The target is a thioesterase domain-containing protein: MQTGLEFLTSLMNGEVSSSPMAQTLPMQLIEVSKGKVIYKVTPNQTHLNVQGGVHGGFCATALDTSTGGAAHSILEANAGYGTIDLNVKMIRPMQVDTTYYASGELINAGRNIITTEGKILDEQGKIYAFASATFMIIRR

The starting binder was this nanobody (VHH): DVQLVESGGGLVQPGGSLRLSCAASESSIIGLSLAWYRQGPGEQRELVAVIFGFGDIKYADSVKGRFTISRDNAKNMVYLLMSNLRPEDTAVYYCNRFLSTPWGQGTQVTVSS

Predicted starting complex, target first:
């Protein structure tokens, strides 16, 4: 039985397969600690909107994953989670073939509700998007 | 929270070598992405090398083949081995969690004949 932290560590180390969505974007988990995760993402031609810019859904998908990962990282072995909401503020346009990092960080964990935040950053730490997210803990 | 302190800087001749150390305390570096940055005189801080939580490494083009980043999780240490040093490598070197603030004091490396 694995805690959320143990599971995410196995995922980062390639010991278990990443999710189909993470394979599709793709997203690569590059840091895992209790209450914090970082994913590496690089938009490509398949992520463009009809105007030729990087689709807003690209950053939203990355932020859903990073904010959820932060929540996942603090869960007990028999617990899961479900997203209640995800609010994304898009600050700067992303560029094709440029690598960005989607961080997720714990804000608060109650008995049944976890709140996290996330950011899209470039290698220099410049912010491209911000998110807040709320999760319900699901125990079996 | 992990606390990181740089050491090992100094004065070295062109072509020389130096190993910088980054000692972590308060918590483990296991699973973290750790990086060395530098800031030269009058320059902006730049990423030199990062070692990701899963072990992959990325170097700035200007240091590829000359610098080696490594980590020792058991000793809670990060290192930067700098070889074939050039005057352009003169800078204050900083160790930090990748994409994190605030910055420590850094350690000065001066490459001069």
């Amino acid at each position: 039985m694995q805690t959320g932290l143990e599971f995410l560590t196995s995922l980062m180390n390639g010991e278990v397969s990443s999710s189909p969505m993470a394979q599709t974007l793709p997203m690569q988990l590059i840091e895992v600690s209790k209450g914090k995760v970082i994913y590496k993402v690089t938009p490509n031609q398949t992520h463009l909107n009809v105007q030729g810019g990087v689709h807003g859904g690209f950053c939203a998908t990355a932020l859903d994953t990073s904010t959820g990962g932060a929540a996942h990282s603090i869960l007990e072995a028999n617990a899961g989670y479900g997203t209640i909401d995800l609010n994304v503020k898009m600050i700067r346009p992303m560029q094709v073939d440029t690598t960005y990092y989607a961080s997720g960080e714990l804000i608060n964990a109650g008995r049944n509700i976890i709140t996290t935040e996330g950011k899209i950053l470039d290698e220099q730490g410049k912010i491209y998007a911000f998110a807040s997210a709320t999760f319900m803990i699901i125990r079996r | 929270d992990v606390q990181l302190v740089e050491s090992g800087g100094g004065l070295v001749q062109p072509g020389g070598s130096l190993r910088l150390s980054c000692a972590a305390s308060e918590s483990s570096i296991i699973g973290l992405s750790l990086a060395w940055y530098r800031q030269g005189p009058g320059e902006q801080r730049e990423l030199v090398a990062v070692i990701f939580g899963f072990g992959d490494i990325k170097y700035a083009d200007s240091v590829k083949g000359r610098f080696t980043i490594s980590r020792d999780n058991a000793k809670n240490m990060v290192y930067l081995l700098m070889s074939n040093l050039r005057p352009e490598d003169t800078a204050v070197y900083y160790c930090n969690r990748f994409l994190s603030t605030p910055w420590g004091q850094g350690t000065q490396v001066t490459v001069s004949s």

The site centred on the target strand from Q28 to S33, along with M12 on a helix, K36, K40, Y101 and L121 on other strands, and E123 in a loop. Numbering is sequential along each chain, with no antibody scheme. All structures here were predicted, and the binding outcomes were computed from them rather than measured.

## Variant 1: G53->I

With G53->I in CDR2, the binder was predicted to bind far worse than the starting design. The glycine had made a backbone-to-backbone hydrogen bond with target I30. Isoleucine lay against target M12 instead, and binder G31 and S33 also lost hydrogen bonds to the strand's backbone. The side chain probably pushed the loops out of register.

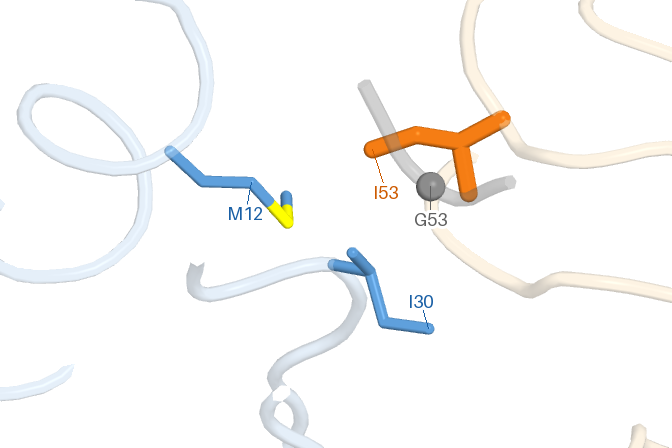
G53->I, with the old residue in gray, the new one in orange and target M12 and I30 in blue. Only one of the repeated predictions is pictured each time, with dashes for its possible hydrogen bonds; the discussion ignores those that don't recur across predictions.

## Variant 2: S33->D

Changing the binder's CDR1 by S33->D severely compromised predicted binding. The serine had hydrogen-bonded to the backbone of target I30 and, through its own backbone, to target E31. The variant could not be placed reliably, so charge repulsion from E31 is only a plausible explanation.

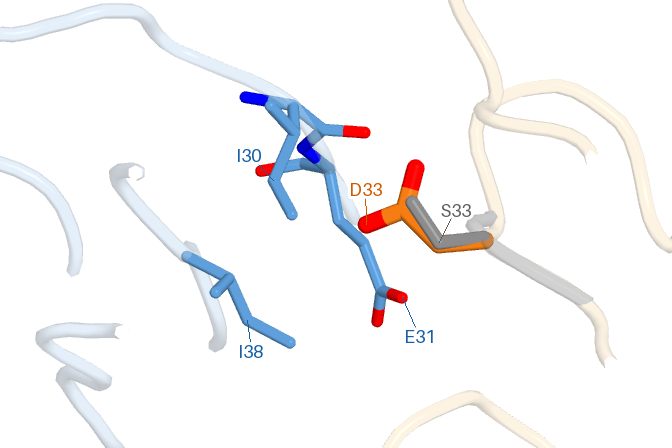
S33->D, overlaid on the earlier design's pose, with target I30, E31 and I38.

## Variant 3: S100->F

Computationally, the binder carrying S100->F in CDR3 bound very unfavorably compared with the starting design. Serine had only grazed target K36, whereas phenylalanine rested against it. Binder Y37 and L47 gained hydrogen bonds to the target's E123 loop, but G31 and G53 lost theirs to the strand, suggesting that the ring shifted the whole binder.

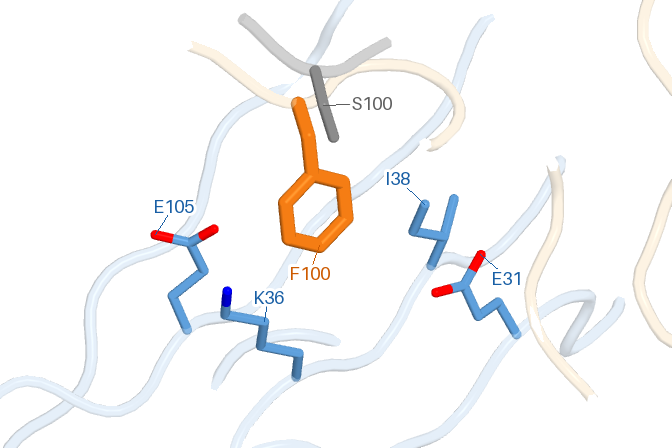
S100->F with target E31, K36, I38 and E105.

## Variant 4: F52->Y

With F52->Y in CDR2, predicted binding came out stronger than for the starting design. Phenylalanine had touched only target I30. Tyrosine kept that contact, reached target K40 and Y101, and hydrogen-bonded to Y101, so the added hydroxyl apparently found a polar partner beside a hydrophobic patch. Binder Y37 also gained a hydrogen bond to the backbone of target E123. This became the best design so far, and the change was carried forward.

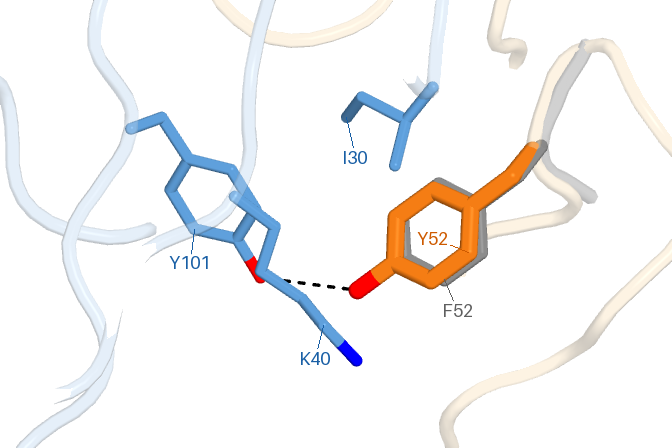
F52->Y with target I30, K40 and Y101.

## Variant 5: D56->T

With D56->T in CDR2, the binder was expected to bind worse than the best design so far. Aspartate had made marginal contact with target Q28, and threonine had no consistent partner. So small a difference in contacts does not explain the loss.

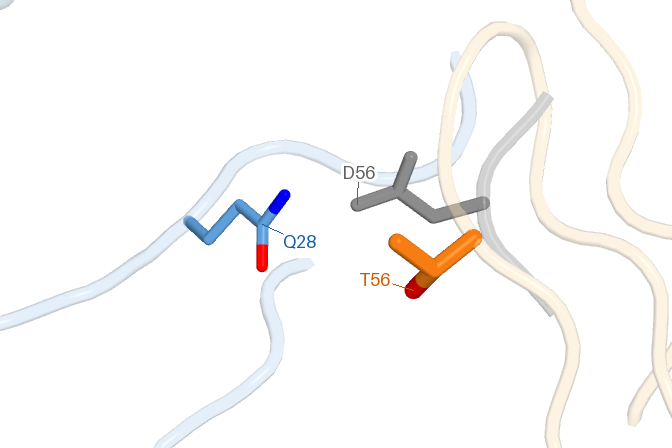
D56->T with target Q28.

## Variant 6: F54->Y

Making F54->Y in CDR2 left predicted binding essentially untouched. Both rings sat against target M12, Q28 and I30, and tyrosine added a hydrogen bond to Q28. That bond may only have repaid the cost of taking the hydroxyl out of water. The change was not kept.

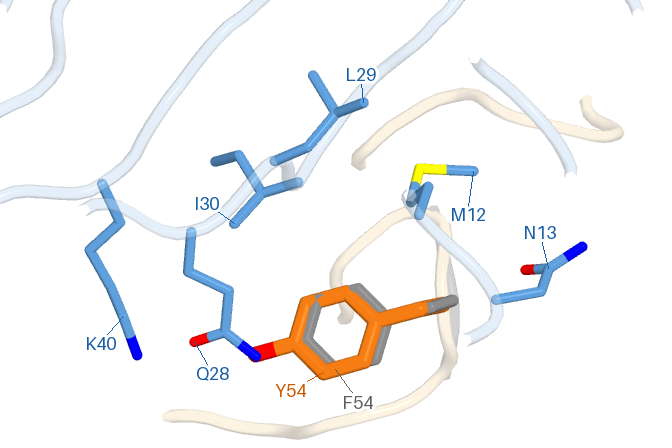
F54->Y among target residues including M12, Q28 and I30.

## Variant 7: G53->Q

In the models, the binder carrying G53->Q bound far less favorably than the best design so far. Like isoleucine, glutamine traded the backbone bond with target I30 for contact with target M12. Binder G31 lost its bond to target V32, and binder Y52 its packing against target K40 and Y101. A flexible, polar side chain seemed no easier to fit.

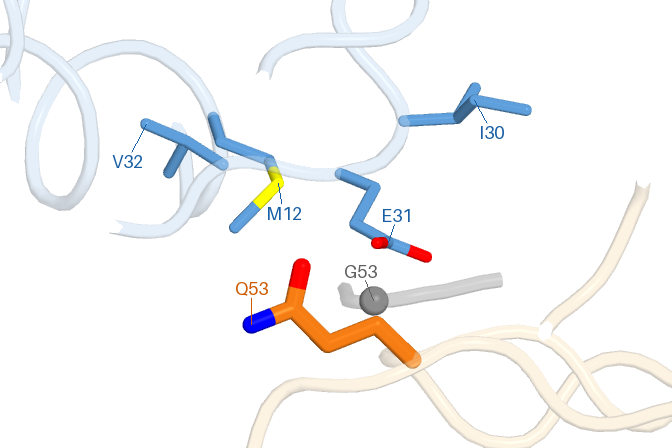
G53->Q with target M12, I30, E31 and V32.

## Variant 8: R97->F

With R97->F in CDR3, computed binding came out much weaker. Arginine had formed a salt bridge with target E31 and a hydrogen bond to target S33, despite the positive charge of target K36 nearby. Phenylalanine can make neither and found no lasting contact. Binder S33 gained contacts with target E31, which apparently could not compensate.

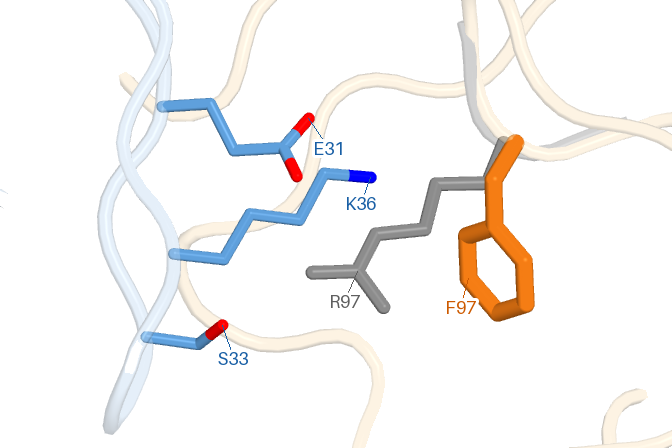
R97->F with target E31, S33 and K36.

## Variant 9: L99->Y

After L99->Y in CDR3, the binder was predicted to bind far worse. Leucine had nestled among target Y101, L121 and E123. The longer, rigid tyrosine may not fit there, though the variant gave no trustworthy binding geometry to check this against.

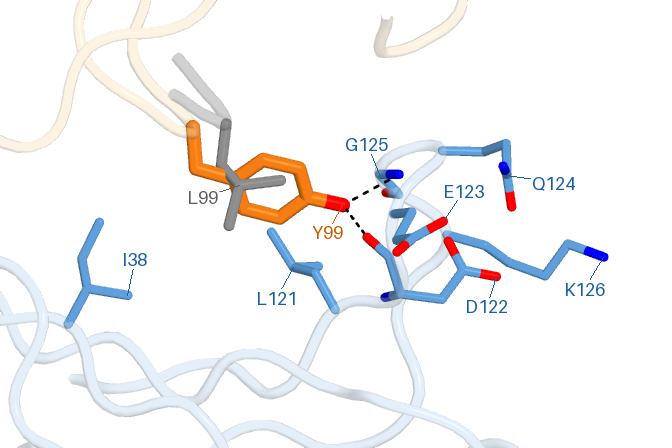
L99->Y with target I38 and the stretch from L121 to K126.

## Variant 10: I30->T

The change I30->T in the binder's CDR1 left modelled binding about where it was. Isoleucine had only brushed target V32, and threonine made no persistent contact, so there was probably little to lose. The isoleucine stayed.

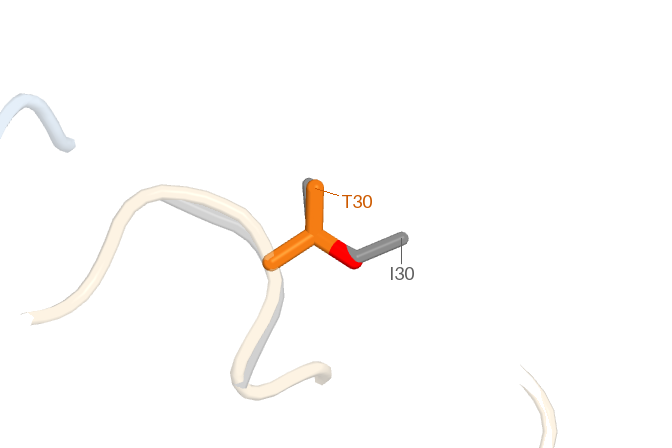
I30->T, with no target residue near enough to be drawn.

## Variant 11: G53->W

Computationally, the binder carrying G53->W compared very poorly with the best design so far. No reliable placement on the target emerged. Tryptophan was presumably too bulky for a spot where glycine had brought its backbone right up to target I30.

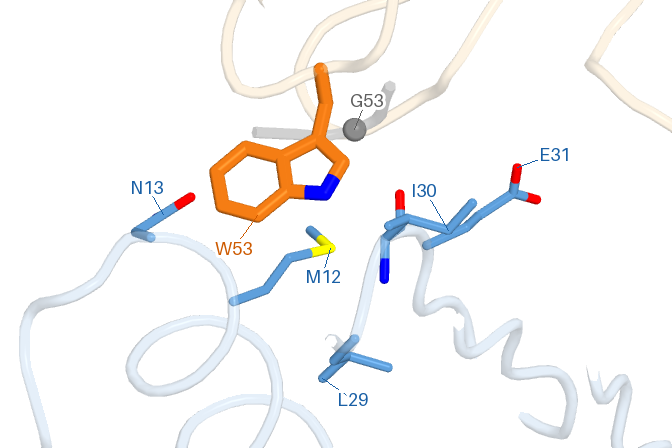
G53->W with target M12, N13, L29, I30 and E31.

## Variant 12: S33->L

With S33->L in the binder, predicted binding came out far weaker. Leucine pressed against target I30 and E31 and kept the backbone bond to E31, but had no hydroxyl to bond with I30. Binder G31 and Y37 lost hydrogen bonds too, and Y52 left target K40. Together with the aspartate result, this suggested a need for a small hydrogen-bond donor.

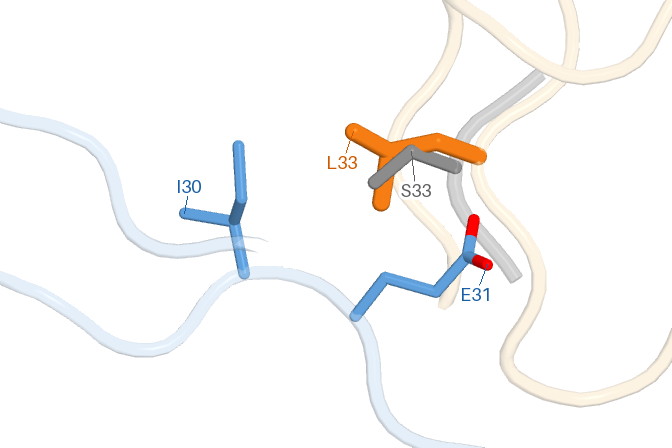
S33->L with target I30 and E31.

## Variant 13: G31->A

With G31->A in CDR1, the binder was expected to bind about equally well. Alanine preserved the backbone hydrogen bond with target V32 and added some packing against it. There seemed to be room for a methyl group but no clear benefit, and the change was not kept.

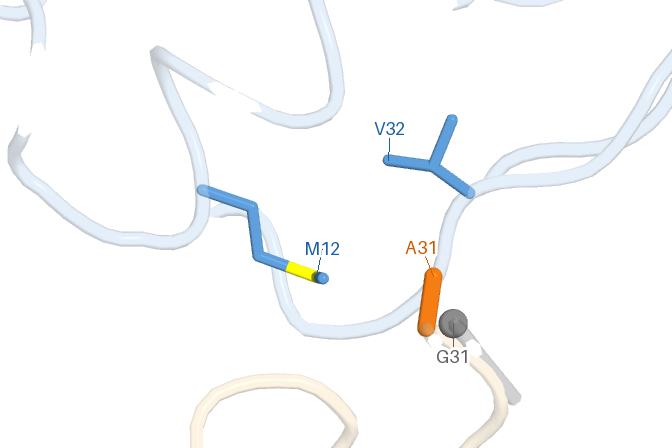
G31->A with target M12 and V32.

## Variant 14: G53->S

Making G53->S badly compromised predicted binding. Serine touched target M12 and hydrogen-bonded to the backbone of target I30, but the backbone-to-backbone bond was gone. Binder Y52 lost contact with target K40, while binder S100 gained a bond to target K36. Even a small side chain appeared to disturb the close approach or backbone shape that glycine allows.

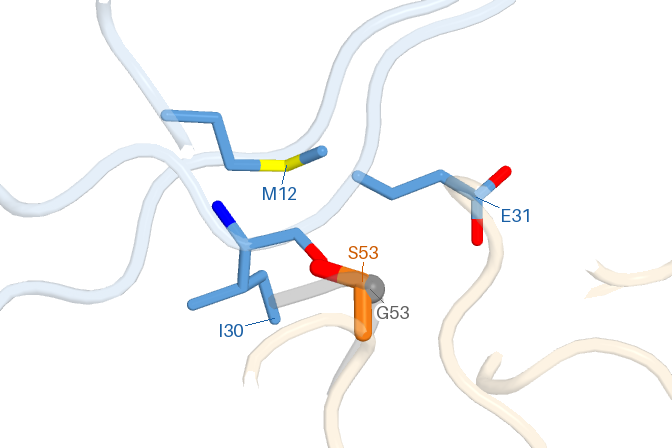
G53->S with target M12, I30 and E31.

## Variant 15: Y52->Q

In the models, the binder carrying Y52->Q bound less favorably than the best design so far. Glutamine still touched target I30 but gave up target K40 and Y101, and binder Y37 lost its bond to target E123. Polarity alone seemed insufficient, probably because the ring both supplied packing and positioned the hydroxyl.

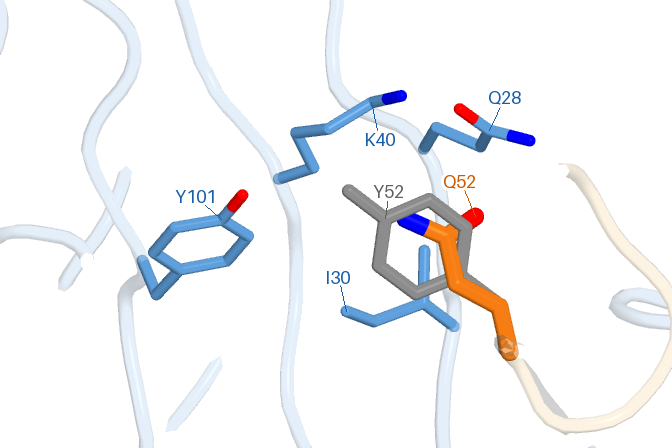
Y52->Q with target Q28, I30, K40 and Y101.

## Variant 16: F54->N

With F54->N, computed binding came out stronger, and this became the best design so far. Asparagine kept the contact with target M12 but dropped Q28 and I30, while binder D56 gained a hydrogen bond to target Q28. Removing the ring may have let that pair meet. However, binder Y37 lost its bond to target E123 and binder F98 its contact with target I30, so the contacts only partly explain the gain.

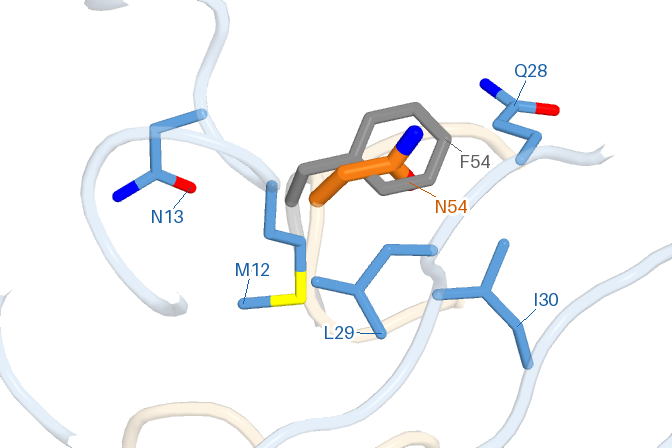
F54->N with target M12, N13, Q28, L29 and I30.

## Variant 17: G53->K

With G53->K added to that design, the binder was predicted to bind far worse. It could not be positioned with confidence, so the lysine's contacts were unknown. As with the other replacements here, the side chain probably obstructed backbone pairing with target I30.

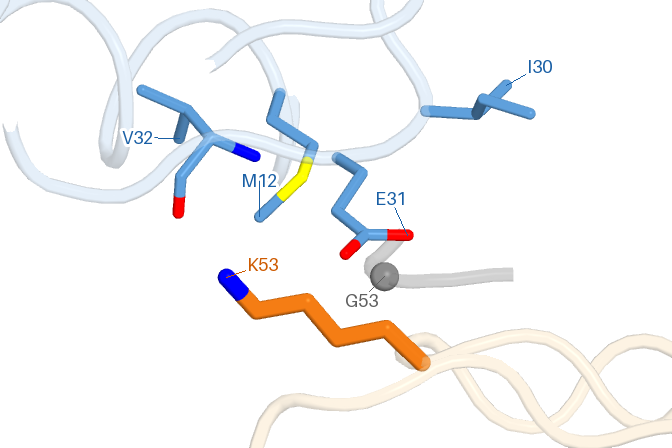
G53->K with target M12, I30, E31 and V32.

## The resulting design

The best design overall carried F52->Y and F54->N. It had a confidently modelled interface and was predicted to bind far better than the start.

Its sequence was: DVQLVESGGGLVQPGGSLRLSCAASESSIIGLSLAWYRQGPGEQRELVAVIYGNGDIKYADSVKGRFTISRDNAKNMVYLLMSNLRPEDTAVYYCNRFLSTPWGQGTQVTVSS

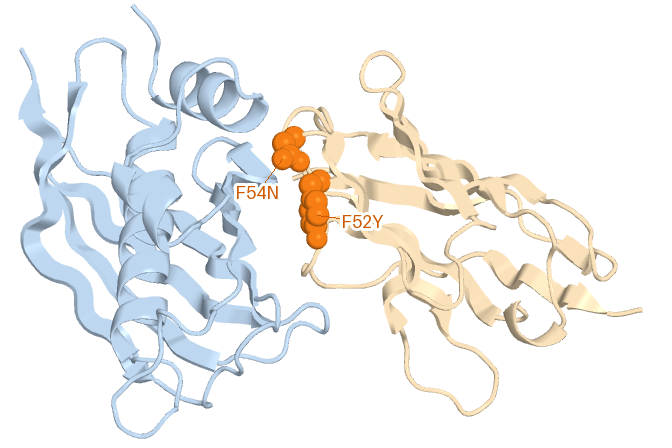
The whole final complex, with the target in pale blue, the binder in pale orange and the side chains from F52->Y and F54->N as orange spheres.

## What this target wants

The predictions favor a binder that lies close along the target strand from I30 to V32, hydrogen-bonded through binder positions 31, 33 and 53. That means glycine at 53, where even serine was very costly, and serine at 33 rather than an acidic or larger hydrophobic residue. Position 31 accepts glycine or alanine.

Around that core, they favor tyrosine at binder position 52 to reach target I30, K40 and Y101, and asparagine over an aromatic ring at 54, with binder D56 kept near target Q28. Binder R97 should stay paired with target E31, and binder L99 tucked against target Y101 and L121. Binder L47, K58 and F98 also met target E123, K58 through a salt bridge, but were never varied.

The main thing to avoid is added bulk at binder positions 33, 53, 99 or 100. Wherever new packing came at the cost of hydrogen bonds to the strand's backbone, predicted binding fell sharply.